# Mutating a 72-residue minibinder against a Rhizobium DUF982 protein, round by round

Target, a DUF982 domain-containing protein from Rhizobium: MQTIWKKPVTLALEGPDQWVVIQTTQAATWALVEDWPTEEGPALDRACAVCADVMSGKRNREEARQAFIDAAIEAGIPIKE

Starting minibinder: DEEDEEEEELILFIALAQANDPEAIEDFLEAWARNFARRAAGRGVPDPEVLEEYAERRFIFFERLIKRIRKA

The predicted pose of the binder on its target:
């Protein structure tokens, strides 16, 4: 069963004007690991760990949303409100 | 369907990564590869080179996820 965030995150994940909408912890996990523009960073590492905790039922999915946003800021990825 | 299968695979892999059991992870990857080939054959997928590339990307995905979870 997919865990849907109350509010999606829209970010320029694949470059300028390439807006992607992320609304689930699962989609966020794939983006962080497979599609991320950077390979290292403490916010990236934390976001992966928080998303994993959410997927295993240890954390609230809204914590993953916030950690994902923090990782995007670290990577310099533009985000829409 | 395909999205449900991907979610189940990710959840199982996350449980194995959090347990930090390298033998169980290796067993999962072997079983995963066998099941992926079976599903792909039933779906009319591209030639074997494309399948091997996709499997390699999934292996890299799992290694990256483990590494980052451990660092956090």
């Amino acid at each position: 069963m997919q865990t849907i965030w109350k509010k999606p995150v829209t970010l320029a994940l694949e470059g300028p004007d390439q807006w992607v909408v992320i609304q689930t912890t699962q989609a966020a996990t794939w983006a962080l690991v497979e599609d991320w523009p950077t390979e290292e960073g403490p916010a990236l590492d934390r976001a992966c760990a928080v998303c994993a905790d959410v997927m295993s039922g240890k954390r609230n999915r809204e914590e993953a949303r916030q950690a994902f946003i923090d990782a995007a800021i670290e990577a310099g990825i533009p985000i829409k409100e | 369907d395909e999205e449900d299968e991907e979610e189940e695979e990710l959840i199982l892999f996350i449980a194995l990564a959090q347990a930090n059991d390298p033998e169980a992870i290796e067993d999962f990857l072997e079983a995963w590869a066998r099941n992926f080939a079976r599903r792909a054959a039933g779906r009319g997928v591209p030639d074997p080179e494309v399948l091997e590339e996709y499997a390699e990307r999934r292996f890299i995905f799992f290694e990256r996820l483990i590494k980052r979870i451990r660092k956090a």

DUF982 is a "domain of unknown function", so the surface itself has to be the guide. The binder docks against two target helices and the loops beside them. One helix contributes Q26, T29, W30, V33 and E34; the other runs from L44 and D45 through C48, A49 and A52 to D53, M55 and S56. The target's first residues, M1 to T3, lie at one edge, and the acidic loop residues D35, E39 and E40 at another. The site therefore has a greasy middle and a good deal of negative charge around it.

The binder has three helices. In the starting model, helix 1 laid L10, I11 and I14 on the greasy part around M55 and A52, with E7 near the target's first residues and Q18 hydrogen-bonding to D53 and S56. Helix 3 brought F61 and L65 to W30 and V33, and a row of basic residues to the target's acids. Helix 2 made no listed contact.

All of this comes from computation: the structures and the effects on binding were modelled, and none was measured. Each round was compared with the baseline, meaning the best design so far.

## Round 1: E7→R

This mutation was predicted to be tolerated, with computed binding about level, so the starting design stayed the baseline. E7 is near the start of helix 1. Its side chain hydrogen-bonded to the backbone of the target's M1 and packed against M1 and Q26. R7 kept only the packing on Q26. Reversing the charge cost a hydrogen bond yet hardly moved the prediction, which suggests that a negative charge isn't essential here.

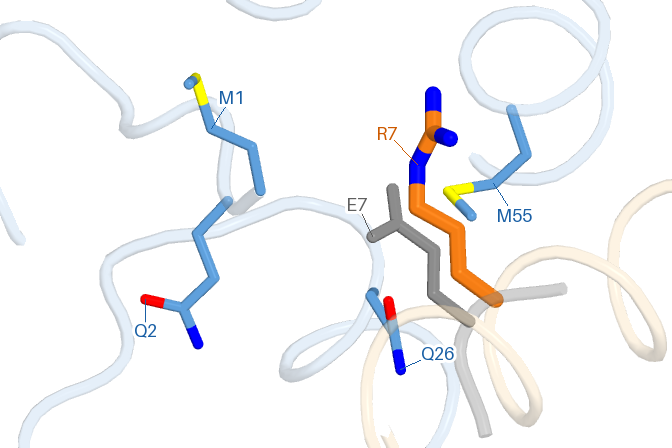
Close-up of E7→R, with the old side chain in gray, the new one in orange and the target's M1, Q2, Q26 and M55 in blue. In every panel, a dashed line is a polar contact in that particular model; some don't hold up in repeat predictions, and the text doesn't count them.

## Round 2: I69→P

I69→P was predicted to be severely damaging, and the baseline was unchanged. I69 sits late in helix 3, where it packed on the target's A52. With proline there, the model no longer placed the residue reliably. Proline has no backbone N–H to give to a helix, so the likely problem is a disturbed helix 3 rather than just a lost side-chain contact.

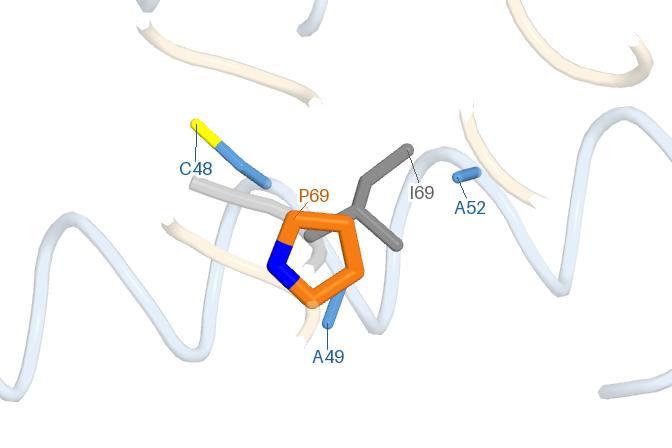
Close-up of I69→P, shown with the target's C48, A49 and A52.

## Round 3: Q18→N

Computed binding went down with this one, and the baseline held. Q18, in the second half of helix 1, hydrogen-bonded to the target's D53 and S56. Asparagine carries the same amide on a shorter side chain, and its modelled position could not be trusted. The probable reason is reach: the right chemical group, held too far back.

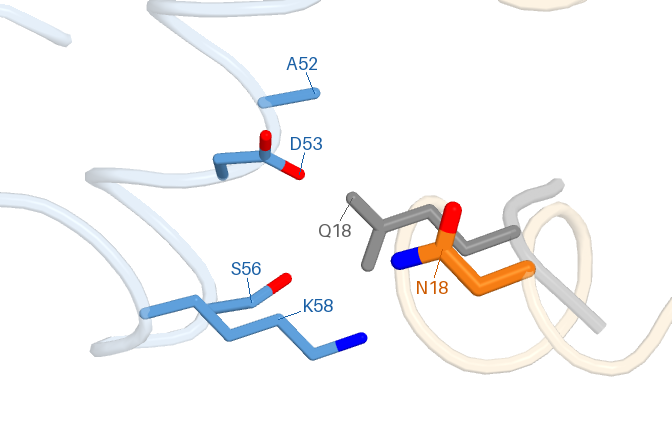
Close-up of Q18→N, shown with the target's A52, D53, S56 and K58.

## Round 4: E3→K

Swapping this acid for a base left computed binding about where it was, so the mutation was not carried forward. E3 is at the frayed beginning of helix 1 and only grazed the target's Q2 and Q26. K3 had no lasting contact at all. The packing of I11 on M55 also dropped out of the model, without a matching fall in the prediction. A side chain with so little contact probably has little to lose.

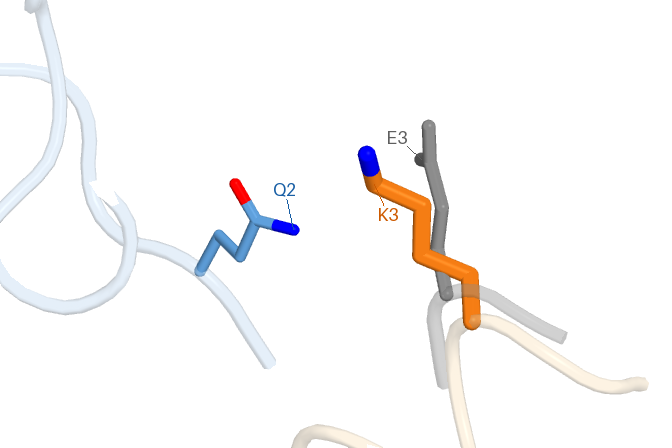
Close-up of E3→K, shown with the target's Q2.

## Round 5: R58→H

R58→H was predicted to be advantageous, and it became the new baseline. The residue is in helix 3 and packed on the target's W30 both before and after. The rest of the contact list actually got shorter: R57 lost its salt bridge with E34, while R64 and R68 lost hydrogen bonds to the backbone of V33 and L32. The contacts don't explain the gain. One possibility is that histidine's aromatic ring suits a tryptophan neighbor better than arginine's flexible chain does.

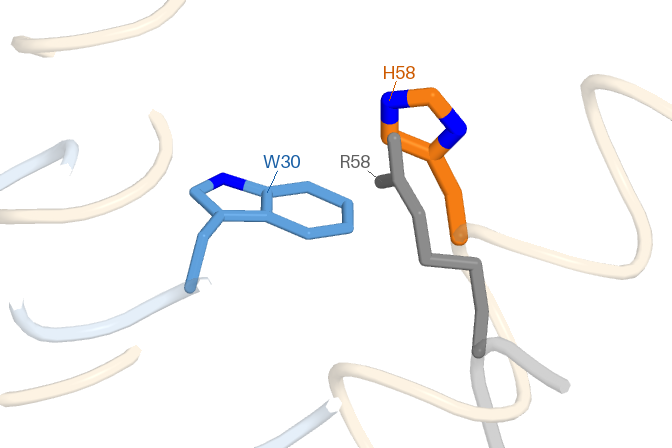
Close-up of R58→H, shown with the target's W30.

## Round 6: F36→Y

Computed binding fell, and the H58 design remained the baseline. F36 is in helix 2 and touched nothing on the target, as phenylalanine or as tyrosine. The interface gives no explanation, then. If this ring is packed inside the binder, the added polar hydroxyl may be unwelcome there, but that is a guess about the fold.

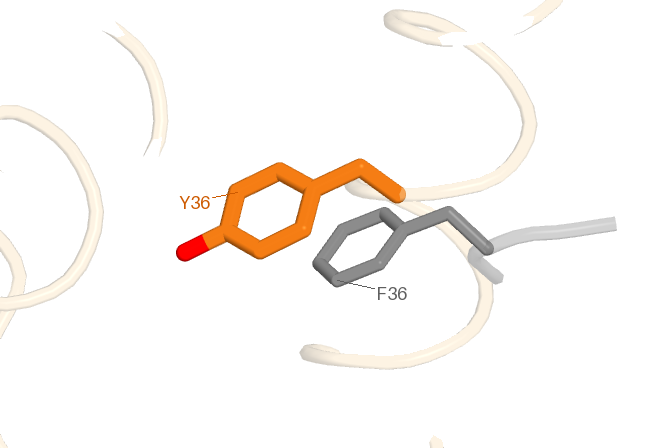
Close-up of F36→Y, with no target residue near enough to be drawn.

## Round 7: E3→R

Arginine at position 3 was predicted to be tolerated, with no real change, and the baseline stayed put. In the H58 design E3 had no steady contact with the target, and R3 managed only a glancing touch on Q2. As with lysine, a positive charge at this end of helix 1 found no firm partner.

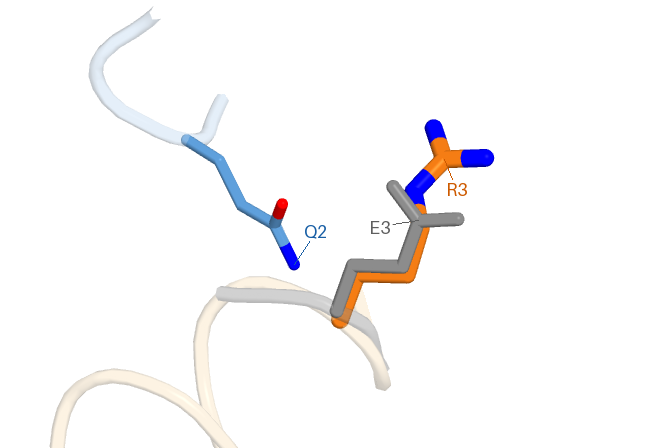
Close-up of E3→R on the H58 design, shown with the target's Q2.

## Round 8: E3→Q + L10→A + I14→G

Together these three mutations were predicted to be severely damaging, and the baseline was kept. L10 had packed on the target's Q26 and M55, and I14 on A52 and M55, both from the middle of helix 1; E3 had no steady contact. None of the three replacements was placed with confidence. Cutting two large greasy side chains down to almost nothing probably emptied the center of the helix 1 contact. The round can't say how much each mutation contributed.

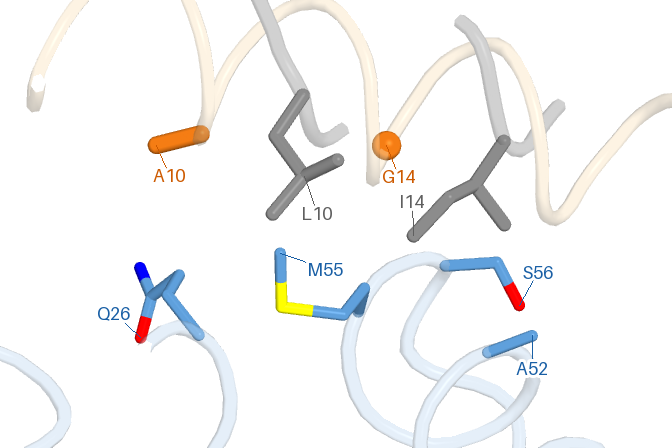
Close-up of L10→A and I14→G, shown with the target's Q26, A52, M55 and S56.

## Round 9: A15→R

This mutation raised computed binding and was carried forward. A15 is in helix 1, one residue after I14, and as alanine it had no steady contact. R15 hydrogen-bonded to the backbone of the target's S56 and packed against the same residue. The likely benefit is simple: a long polar side chain reached a polar spot that alanine could not.

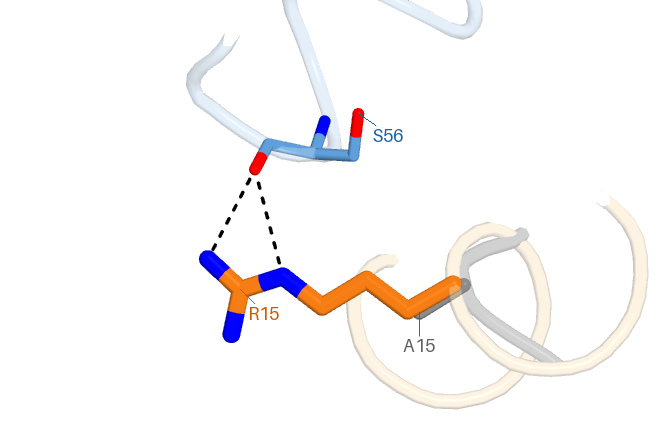
Close-up of A15→R, shown with the target's S56.

## Round 10: I69→L

Leucine in place of isoleucine was predicted to be tolerated, giving no advantage, so the baseline with H58 and R15 stood. Both side chains packed on the target's A52. Elsewhere, R68 lost its salt bridge with D45 and A72 its packing on A49, though the prediction barely moved. Set beside the proline round, this suggests that position 69 accepts another greasy residue as long as the helix is left alone.

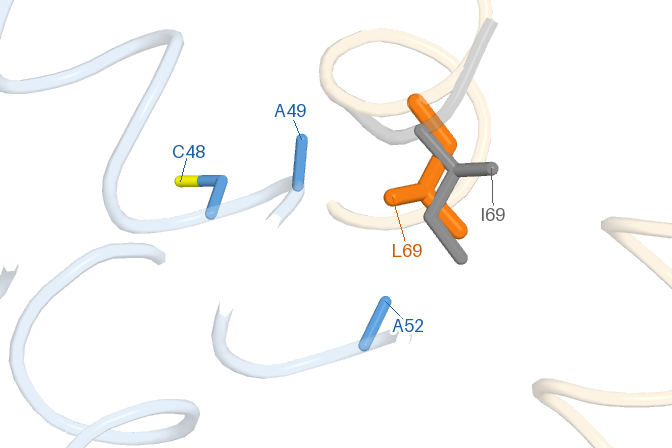
Close-up of I69→L, shown with the target's C48, A49 and A52.

## Round 11: I60→R

I60→R was predicted to be advantageous and joined the baseline. I60 lies in helix 3 and had only brushed the target's E34. R60 formed a salt bridge with it. Opposite charges are the natural reading: isoleucine had nothing to offer an acidic side chain, and arginine did.

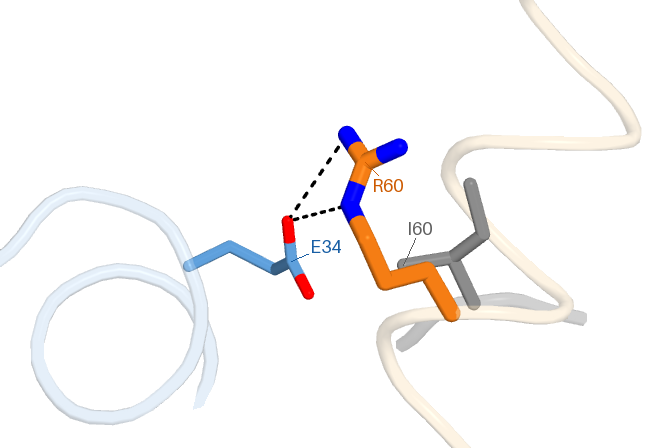
Close-up of I60→R, shown with the target's E34.

## Round 12: E3→R

Tried again, now on the design carrying H58, R15 and R60, arginine at position 3 once more left computed binding about the same. It was not kept. E3 and R3 each made just a faint contact with the target's Q2. The improved surroundings had not given this position anything firmer to hold.

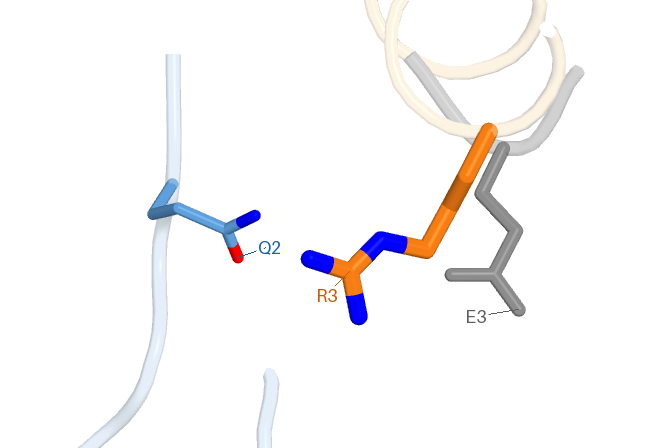
Close-up of E3→R on the design with H58, R15 and R60, shown with the target's Q2.

## Round 13: I14→W

Computed binding dropped sharply, and the baseline was unchanged. I14 packed on the target's A52 and M55, and W14 could not be placed there with confidence. Tryptophan is greasy too, but far larger than isoleucine, so the space between the two proteins is probably too tight for it.

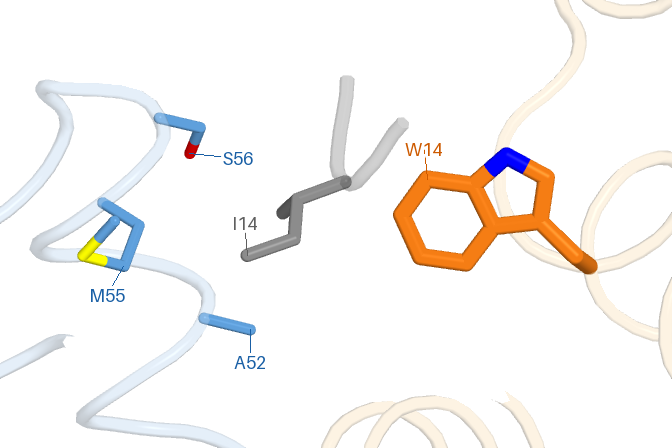
Close-up of I14→W, with the variant laid onto the earlier design's pose and the target's A52, M55 and S56 shown.

## Round 14: E3→R + E23→A + E63→I

This set was predicted to be tolerated, no better and no worse than the baseline, which stayed. E23 in helix 2 and E63 in helix 3 had no steady contact with the target before or after, and position 3 merely shifted its light touch from Q2 to Q26. Nearby, D4 lost a hydrogen bond to the backbone of M1, and E7 moved its packing from Q2 to Q26. With three mutations at once, small opposing effects could be hidden.

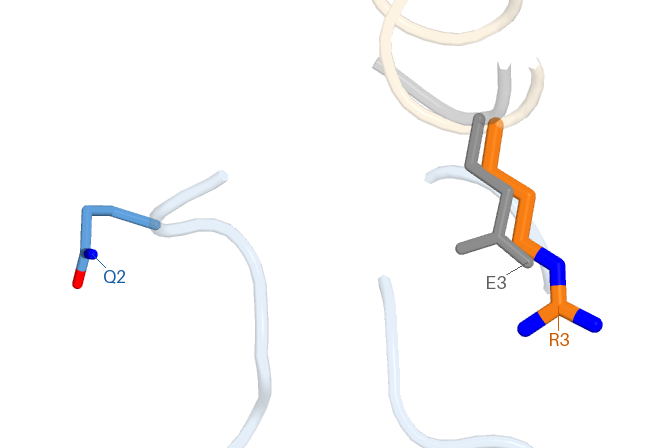
Close-up of E3→R from the triple mutant, shown with the target's Q2.

## Round 15: I11→L

For such a small swap, the predicted damage was large, and the baseline held. I11, in helix 1, packed on the target's M55. L11 packed on S56 instead. Three neighboring contacts disappeared as well: D4's hydrogen bond to the backbone of M1, E7's packing on Q2 and R15's packing on S56. Leucine is just as greasy and the same size, so the difference probably lies in the shape of the side chain.

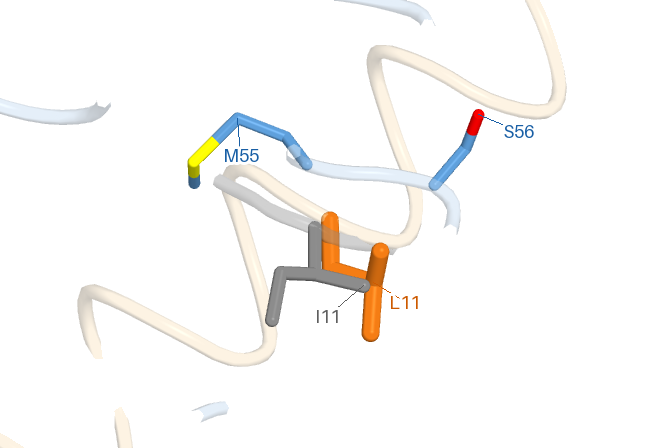
Close-up of I11→L, shown with the target's M55 and S56.

## Round 16: E7→D

E7→D lowered computed binding and was not adopted. In this baseline E7 hydrogen-bonded to the backbone of the target's Q2 and packed on that residue. D7 still packed on Q2 and hydrogen-bonded to Q2 and Q26, but D4 lost its hydrogen bond to the backbone of M1. The charge was unchanged, and arginine had been tolerated here in the starting design, so length looks like a better explanation than charge.

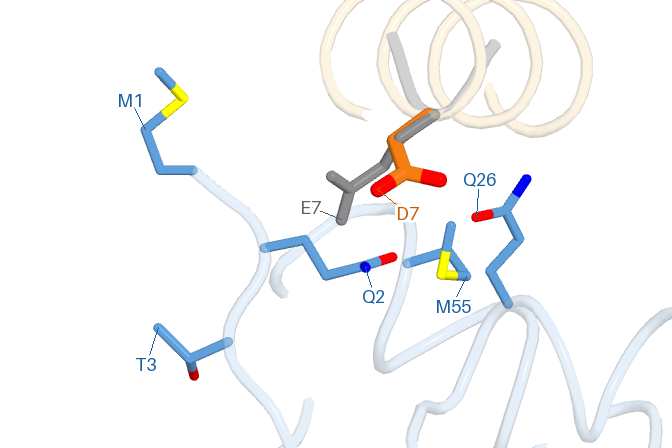
Close-up of E7→D, shown with the target's M1, Q2, T3, Q26 and M55.

## Round 17: R39→A + P46→L + V50→E

Computed binding went up with this trio, and it became the new baseline. R39 is in helix 2, P46 in the loop that follows and V50 in helix 3. None of them had a steady contact with the target, before or after. The only listed gain was elsewhere, with E7 now packing on Q26 as well. That is thin support for the improvement, which might come from the binder's own fold. Nor can the credit be divided among the three.

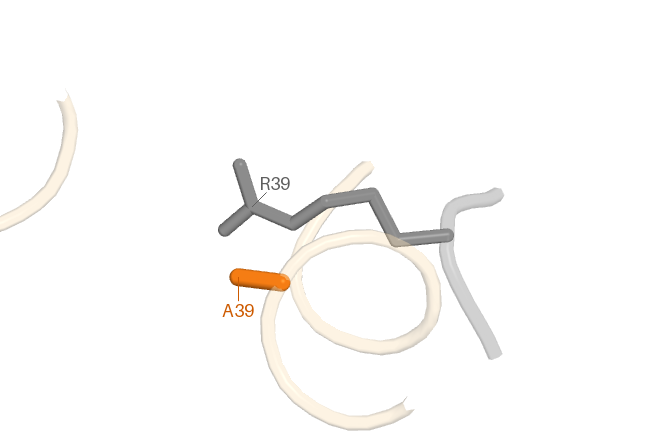
Close-up of R39→A, with the old binder laid onto the new pose and no target residue near enough to be drawn.

## The final design

Final minibinder: DEEDEEEEELILFIRLAQANDPEAIEDFLEAWARNFARAAAGRGVLDPEELEEYAERHFRFFERLIKRIRKA

The last baseline is the best design overall, and its binding is predicted to be far better than the starting design's. It carries R58→H, A15→R, I60→R and the trio R39→A + P46→L + V50→E.

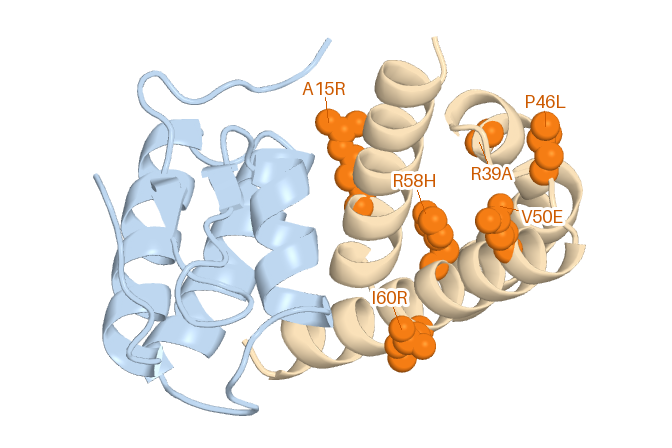
The whole final complex, with the target in pale blue, the binder in pale orange and the side chains that differ from the start as orange spheres.

## What this target wants from a binder

The predictions favor a greasy strip on helix 1 facing the target's M55 and A52. Position 11 wants isoleucine specifically, since even leucine was costly. Position 14 also favors isoleucine: tryptophan looked far too big. Shrinking positions 10 and 14 together was badly damaging, though their shares are unknown. On helix 3, I69 covers A52, where leucine serves about as well and proline should be avoided. F61 and L65 add greasy contact near W30, V33 and T29, but neither was tested by mutation.

Around that strip, side chains need the right reach and charge. Glutamine at 18 suits D53 and S56, while the shorter asparagine does not. Arginine at 15 reaches the backbone of S56. Arginine at 60 answers E34, and in the final model R57, R64, R68 and K71 likewise pair with the acids D35, E34 and D45, although those four were never varied. Histidine at 58 is favored beside W30. Position 7 seems to prefer a longer side chain to aspartate.

Position 3 is a poor place to look for gains: lysine and arginine changed almost nothing. Residues away from the target still deserve care, because F36→Y was predicted to hurt and the trio at 39, 46 and 50 to help, neither for a reason visible at the interface.